Researcher: Water competes for every polar group at a site that mixes greasy side chains with charges and exposed backbone. How does a nanobody grip such a surface on this YdcF family protein from Acetobacteraceae?

Target: MAVIAVKDIRTTPELSDVAVIFGTAVTAEGEPRWALRERLKTGLSLWKNKKATVLMVSGAIEKKNHNQDEAQIMAHWLEKEGVPAQAIMIDSHGNNTWCTAQNTARFFPHRRLIVVTQWFHVARARWALSQFDFQHISAAYPRHFKIIEIWYLFREAIAWPAYMLLK

Starting nanobody: QVQLQESGGGLVQAGGSLRLSCAASGTDFIVNAMGWYRQAPGKEREFVATITRDGRTKYADSVKGRFTISRDNAKNTVYLQMNSLKPEDTAVYYCAVWLVLDPDYPYWGQGTQVTVSS

Here is the predicted structure of the unmutated complex.
């Protein structure tokens, strides 16, 4: 548990082709909740600083998100912040970390990637992408910390063995 | 390497309709945004319409309500339905295609002439 979390905390973003922003919760009104907004701000900063030229936004359309397209909400937010639409690649079928990795490999085979998600998720996201022959995967995560994220670290540690077996 | 094939231009009376098509073909590319620009004689190329991969559209004010852009992602083809054509719509219409990893520089078609007579 701590070994995986410590390793991923020390990763930094490297010059890449694509920043892959993993989706999470949205409101019933179609707005990013705090965690997603922090991911979007992180990805926006990478684009503004030329660390990636393309932003991939990956999310799902599920009943738990009020049947809203998370990826489209993410794209809309980035466009309002000045990212041109042609620099945004939308994946509306990123139902889980593995699906996002699979779709990323379909759209951007062999490209250099930056994974953008919360720190407690980085290890699993990088591992999933590494299974699709990506050789250069760095990470960027929001620097804000909440107590609930300790619980998410615990969940990641429990889920890791099952995730590797079940893919 | 992307090749663009435009079609659908021609001569039409004012008030008439035309449908332009542009198909992108080639190997080892993924199309993101597609669109149309036009250039009338003696003028600079101007924006007409764009459509993203997920279907979001944008139109120049001069064509809004009369032109409709659409695309077929399986065929990498963009369409421009032009209704209620006016003589001032006379121009060479150019297809523009943005590849996913080249967002700053579209690929341009050769252009198709649209002429609207009074």
């Amino acid at each position: 548990m701590a070994v995986i979390a410590v390793k991923d905390i020390r990763t930094t973003p490297e010059l890449s082709d694509v920043a892959v922003i993993f989706g999470t919760a949205v409101t019933a009104e179609g707005e990013p909740r705090w965690a997603l907004r922090e991911r979007l701000k992180t990805g926006l900063s990478l684009w503004k600083n030329k660390k990636a030229t393309v932003l991939m936004v990956s999310g799902a359309i599920e009943k738990k998100n009020h049947n809203q397209d998370e990826a489209q909400i993410m794209a809309h937010w980035l466009e309002k912040e000045g990212v041109p639409a042609q620099a945004i690649m939308i994946d509306s079928h990123g139902n889980n970390t593995w699906c996002t990795a699979q779709n990323t490999a379909r759209f951007f085979p062999h490209r250099r990637l930056i994974v953008v998600t919360q720190w407690f998720h980085v290890a699993r996201a990088r591992w999933a992408l590494s299974q699709f022959d990506f050789q250069h995967i760095s990470a960027a995560y929001p620097r804000h910390f909440k107590i609930i994220e300790i619980w998410y670290l615990f969940r990641e540690a429990i889920a890791w063995p099952a995730y590797m077996l079940l893919k | 390497q992307v090749q663009l094939q435009e079609s659908g231009g021609g001569l039409v009376q004012a008030g008439g309709s035309l449908r332009l098509s542009c198909a992108a073909s080639g190997t080892d590319f993924i199309v993101n945004a597609m669109g149309w620009y036009r250039q009338a004689p003696g003028k600079e190329r101007e924006f007409v319409a764009t459509i993203t991969r997920d279907g979001r559209t944008k139109y120049a004010d001069s064509v809004k309500g009369r032109f409709t852009i659409s695309r077929d992602n399986a065929k990498n083809t963009v369409y421009l339905q032009m209704n209620s054509l006016k003589p001032e719509d006379t121009a060479v219409y150019y297809c523009a295609v943005w590849l996913v990893l080249d967002p700053d520089y579209p690929y341009w078609g050769q252009g198709t002439q649209v002429t609207v007579s009074s």

Modeller: It needs to bury the greasy parts while giving polar groups partners. All structures and outcomes here are computed, with no experimental measurements behind them. Numbering runs sequentially along each chain, not by an antibody scheme.

Researcher: The starting nanobody is the current lead. What does D54→N + P103→I do?

Modeller: D54 in CDR2 rests on target I90, and P103 in CDR3 on target Q86 and A87. The pair comes out behind in the prediction, with no reliable pose. Losing either the charge or proline's rigidity could be responsible.

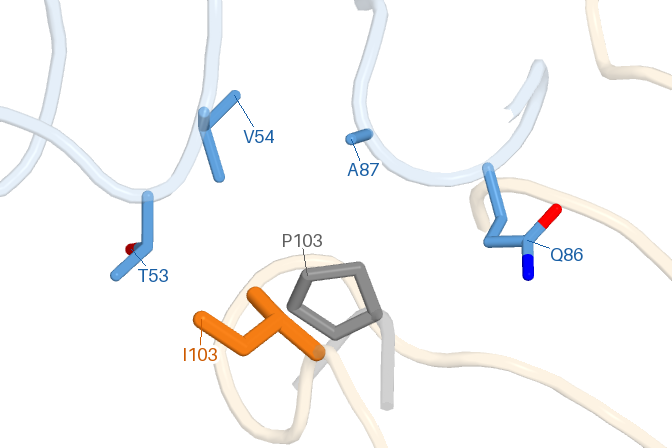
P103→I overlaid on the earlier pose near target T53, V54, Q86 and A87, with the old side chain gray, the new orange and target residues blue. The close-ups each come from a single predicted structure, whose polar contacts are dashed; the text goes by what most predictions agree on, which may be fewer bonds.

Researcher: And R56→V?

Modeller: R56 in CDR2 forms a salt bridge with target E79. Valine falls behind, and its binding position is uncertain. A short, neutral side chain cannot replace that charge pair, which probably matters.

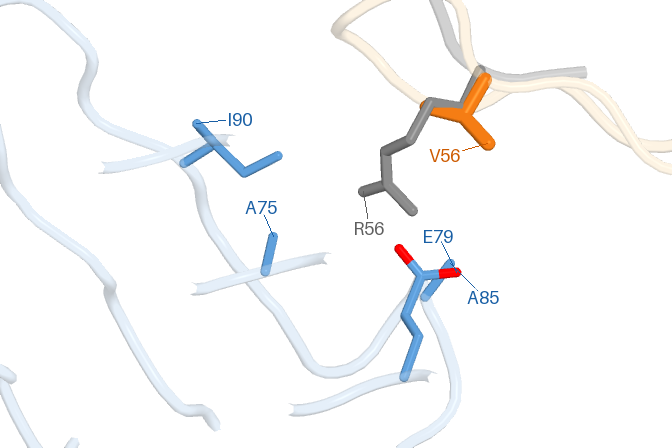
R56→V beside target A75, E79, A85 and I90.

Researcher: What about I30→V in CDR1?

Modeller: I30 leans on target F107. The prediction puts valine behind and finds no dependable arrangement. With one carbon fewer, it may not reach the ring as well.

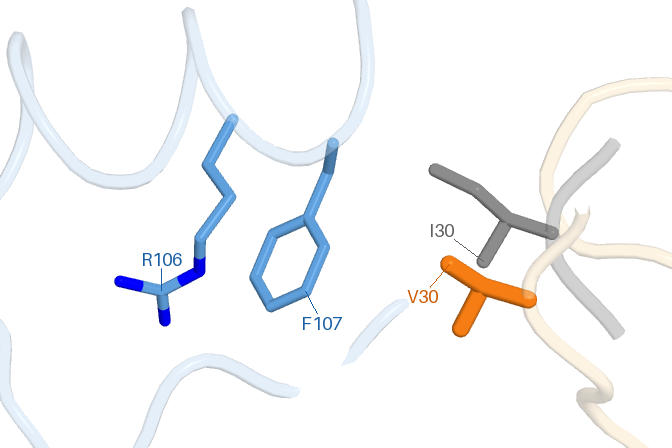
I30→V near target R106 and F107.

Researcher: How does W98→L fare?

Modeller: W98 in CDR3 lies against target Q86. Leucine comes out behind, without a convincing pose. The broad indole plausibly covers the glutamine or supports the loop in a way leucine cannot.

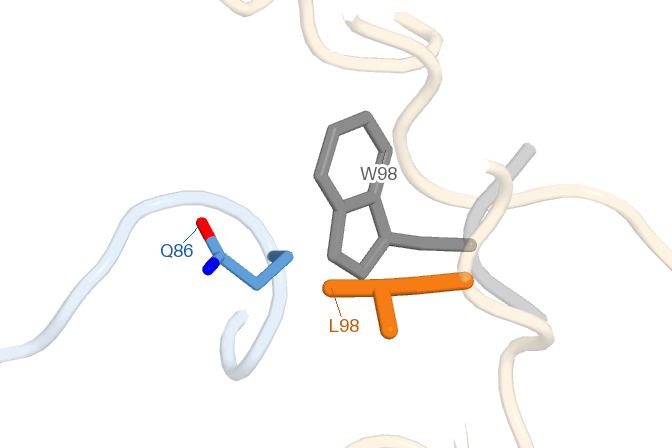
W98→L next to target Q86.

Researcher: What happens with A33→H?

Modeller: A33 in CDR1 also touches target Q86. This variant trails the current lead and cannot be placed confidently. A rigid, polar ring may be awkward there.

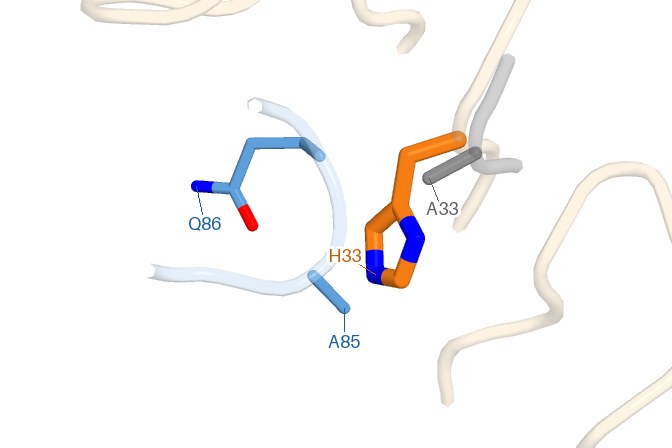
A33→H with target A85 and Q86.

Researcher: And its neighbour, N32→H?

Modeller: N32 touches target Q86 and hydrogen-bonds to the backbone of Q86 and I88. The prediction comes out about level, so N32 stays. Histidine keeps those contacts, bonds to the target's A85 backbone and touches M89. Binder T52 also meets A85, while R56 gains I90 and the I88 backbone. Extra contacts evidently need not improve a design.

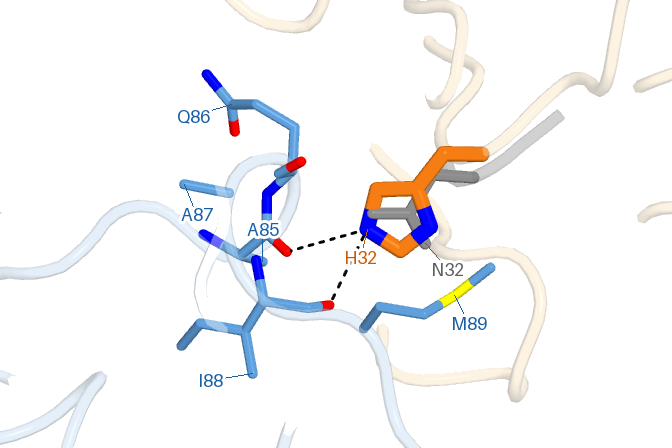
N32→H alongside target A85, Q86, A87, I88 and M89.

Researcher: What does P103→T do alone?

Modeller: It replaces the ring resting on target Q86 and A87. Threonine lands behind, with the pose unresolved. Proline restricts the backbone, so it may hold CDR3 in a useful shape.

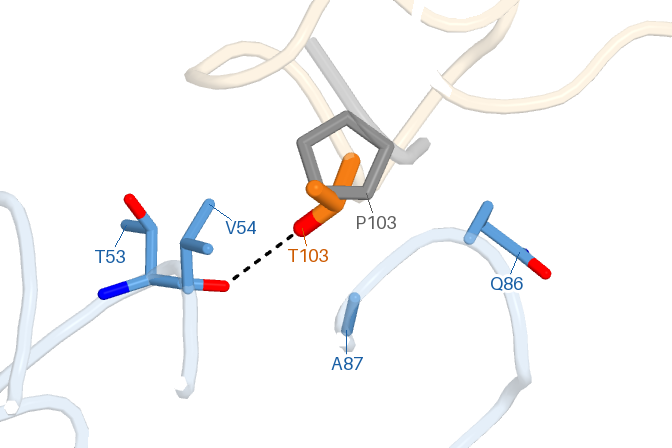
P103→T near target T53, V54, Q86 and A87.

Researcher: How about D54→Y + R56→Y + V100→Y?

Modeller: D54 touches target I90, R56 pairs with E79, and V100 in CDR3 meets F108. Together the tyrosines come out behind, with no trustworthy placement. Losing the salt bridge is one suspect and crowding is another.

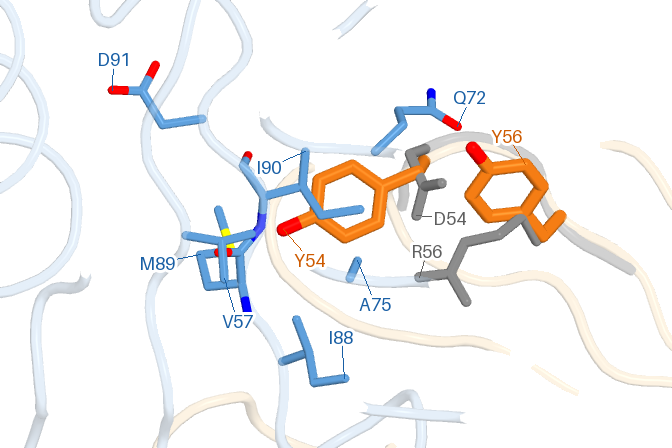
R56→Y and D54→Y overlaid on the earlier pose near target Q72, A75, I88 and I90.

Researcher: And I30→V + P103→A?

Modeller: These alter the contacts with target F107 and with Q86 and A87, respectively. The prediction places the pair behind and leaves its pose in doubt. Valine already trails alone, so alanine's share is unknown.

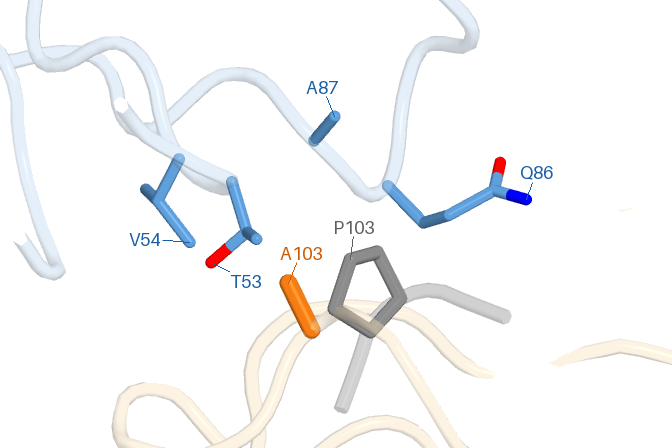
P103→A beside target T53, V54, Q86 and A87.

Researcher: What does A33→D give?

Modeller: A carboxylate replaces the methyl against target Q86. It comes out behind, and no clear pose emerges. Burying a charge without a partner is a likely cost.

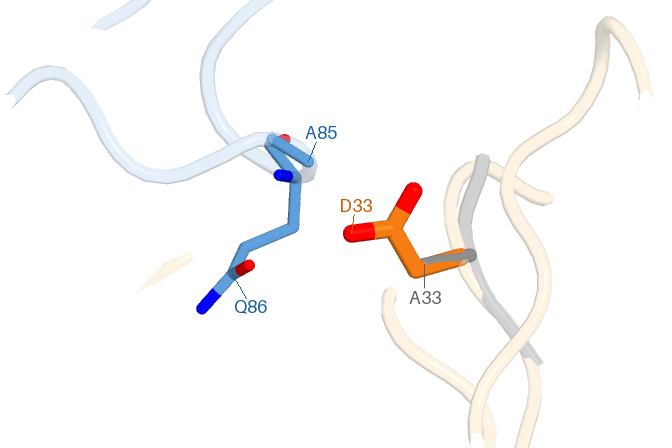
A33→D overlaid on the earlier pose by target A85 and Q86.

Researcher: What about I30→L + L101→M?

Modeller: I30 touches target F107, and L101 in CDR3 touches F108 and R111. This pair comes out ahead in the prediction and becomes the current lead. Both new residues keep those partners, while binder T52 gains target A85 and R56 packs against E79 and I90. Reshaped hydrophobic side chains may seat the nanobody better, though neither earns separate credit.

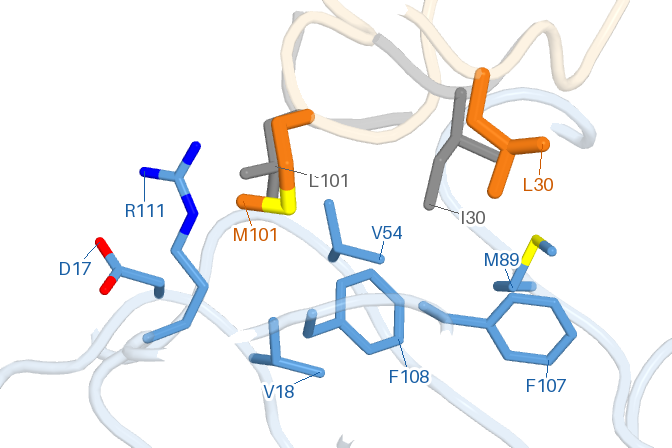
L101→M and I30→L among target V18, V54, F107, F108 and R111.

Researcher: On that background, how does A33→Q do?

Modeller: The alanine still touches target Q86. Glutamine ends up behind. It keeps that contact and bonds to the Q86 backbone, but the packing just gained by binder T52 and R56 disappears. The new bond may come at the price of shifting CDR2.

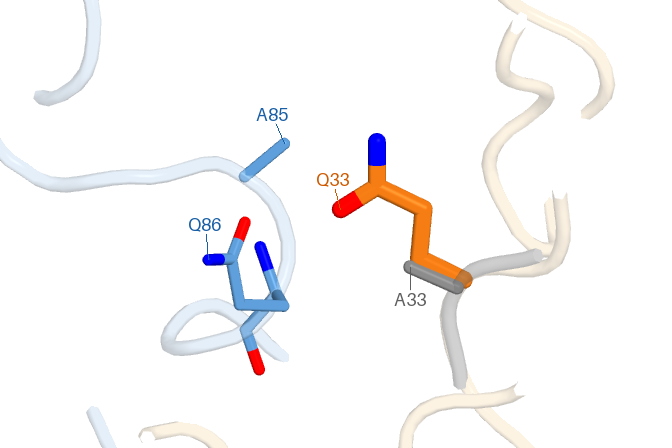
A33→Q against target A85 and Q86.

Researcher: And R53→F + D102→E?

Modeller: Binder R53 in CDR2 lies on target M89, while D102 in CDR3 has no consistent partner. The prediction puts this ahead, and both substitutions carry forward. F53 stays on M89, and E102 also lacks a steady contact. Binder M101 gains target D17 and P103's backbone bonds to Q86, while R56 loses packing against E79. An aromatic ring plausibly suits methionine better, but E102 could contribute indirectly.

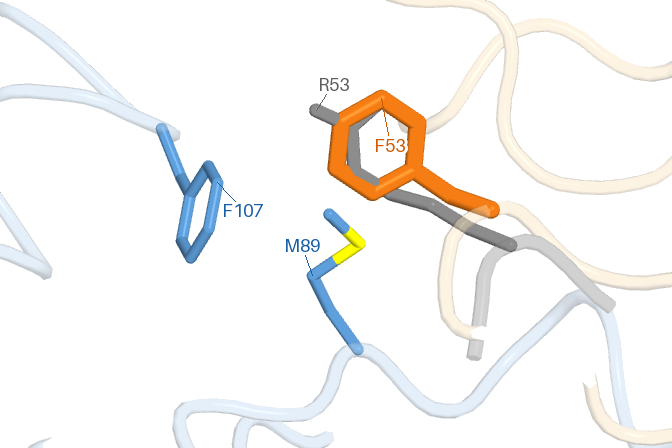
R53→F near target M89 and F107.

Researcher: What comes of A33→Y + D54→I + W98→L?

Modeller: A33 and W98 touch target Q86, and D54 now hydrogen-bonds to Q72 besides touching I90. The combination falls far behind, with no credible pose. W98→L trails alone on the starting design, and the lost Q72 bond or tyrosine's bulk may add to the damage.

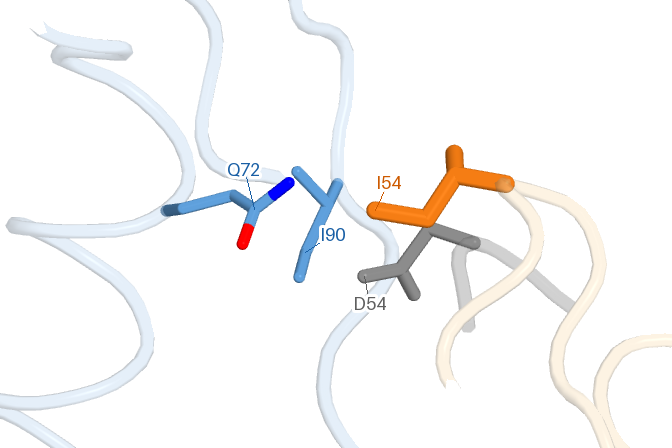
D54→I beside target Q72 and I90.

Researcher: How does V100→L do?

Modeller: V100 sits against target F108. Leucine comes out ahead in the prediction and joins the current lead. It keeps F108 and also reaches M89, so its extra length probably fills space between them.

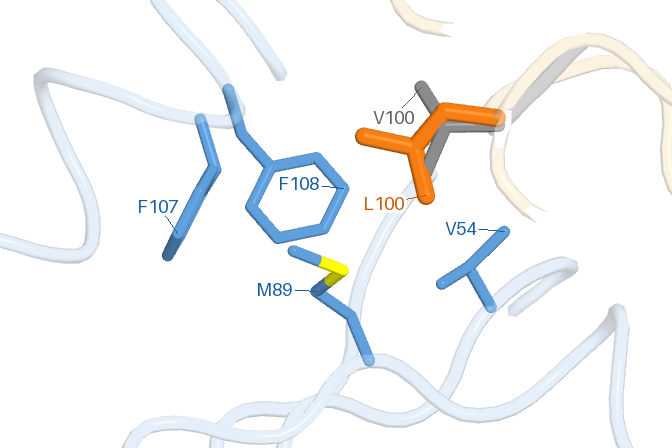
V100→L among target V54, M89, F107 and F108.

Researcher: And R56→F + M101→K + P103→S?

Modeller: By now R56 bridges to target E79, bonds to the I88 backbone and touches A75, I88 and I90. M101 contacts target D17, V18, V54, F108 and R111. P103 meets target T53, V54, Q86 and A87, with its backbone bonded to Q86. The prediction leaves this variant far behind, with no secure placement. It removes a salt bridge, puts charge among greasy residues and loosens CDR3, any of which could hurt.

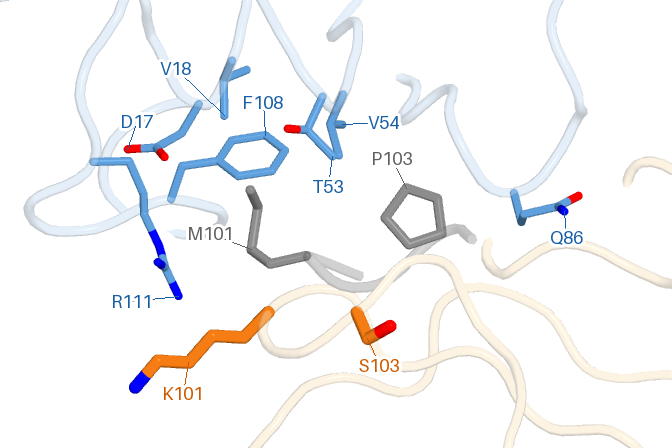
M101→K and P103→S overlaid on the earlier pose near target D17, V18, V54, Q86 and F108.

Researcher: What about F29→Q + L30→I + A33→L, all in CDR1?

Modeller: F29 only grazes target R111, L30 touches F107, and A33 touches Q86. The trio comes out ahead and is kept. Q29 remains marginal, I30 spans target M89 and F107, and L33 rests on Q86. Binder T52 loses target A85, and R56 loses A75 and its I88 backbone bond. Better hydrophobic packing may outweigh those losses, though no substitution is isolated. Position 33 can evidently take more than a methyl.

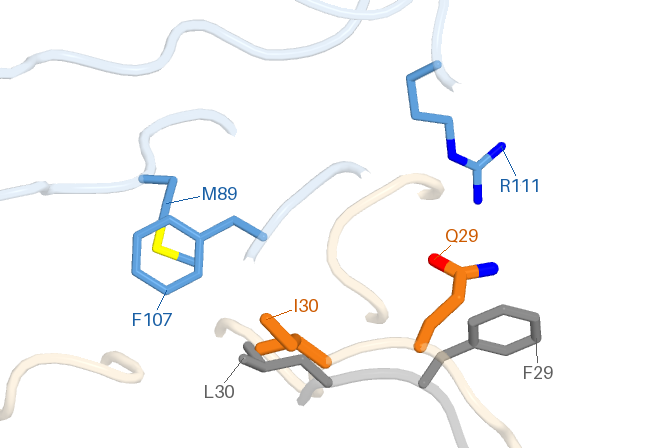
L30→I and F29→Q near target M89, F107 and R111.

Researcher: Which design is best overall, and what does this target want?

Modeller: That round's design comes out far ahead of the start, with a confidently predicted interface. Its net substitutions are F29→Q + A33→L + R53→F + V100→L + L101→M + D102→E.

Final nanobody: QVQLQESGGGLVQAGGSLRLSCAASGTDQIVNLMGWYRQAPGKEREFVATITFDGRTKYADSVKGRFTISRDNAKNTVYLQMNSLKPEDTAVYYCAVWLLMEPDYPYWGQGTQVTVSS

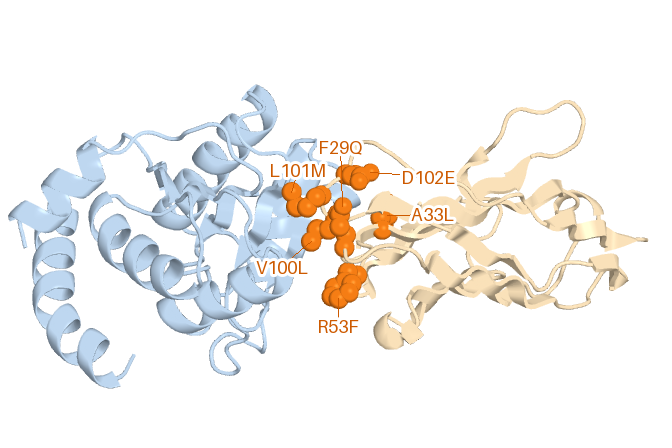
The final complex, with the target pale blue, the nanobody pale orange and side chains that differ from the start as orange spheres.

Modeller: The predictions favor hydrophobic cover for the target's strand residue M89 and nearby F107 and F108, supplied by binder I30, F53, L100 and M101. Leucine at 100 has the clearest support, since it comes out ahead on its own. Around the target's helical Q86, they favor binder W98 and P103, with alanine or, in the final combination, leucine at 33.

The favored polar contacts have definite partners. Binder N32 bonds to the backbone of target Q86 and I88, with histidine doing about as well. Binder D54 bonds to target Q72, and R56 and K58 form salt bridges with target E79.

The predictions argue against shortening binder residue 30 to valine, replacing W98, P103 or R56, and putting histidine, aspartate or glutamine at 33. Replacements of D54 also trail, though only in combinations, so its own importance is less certain.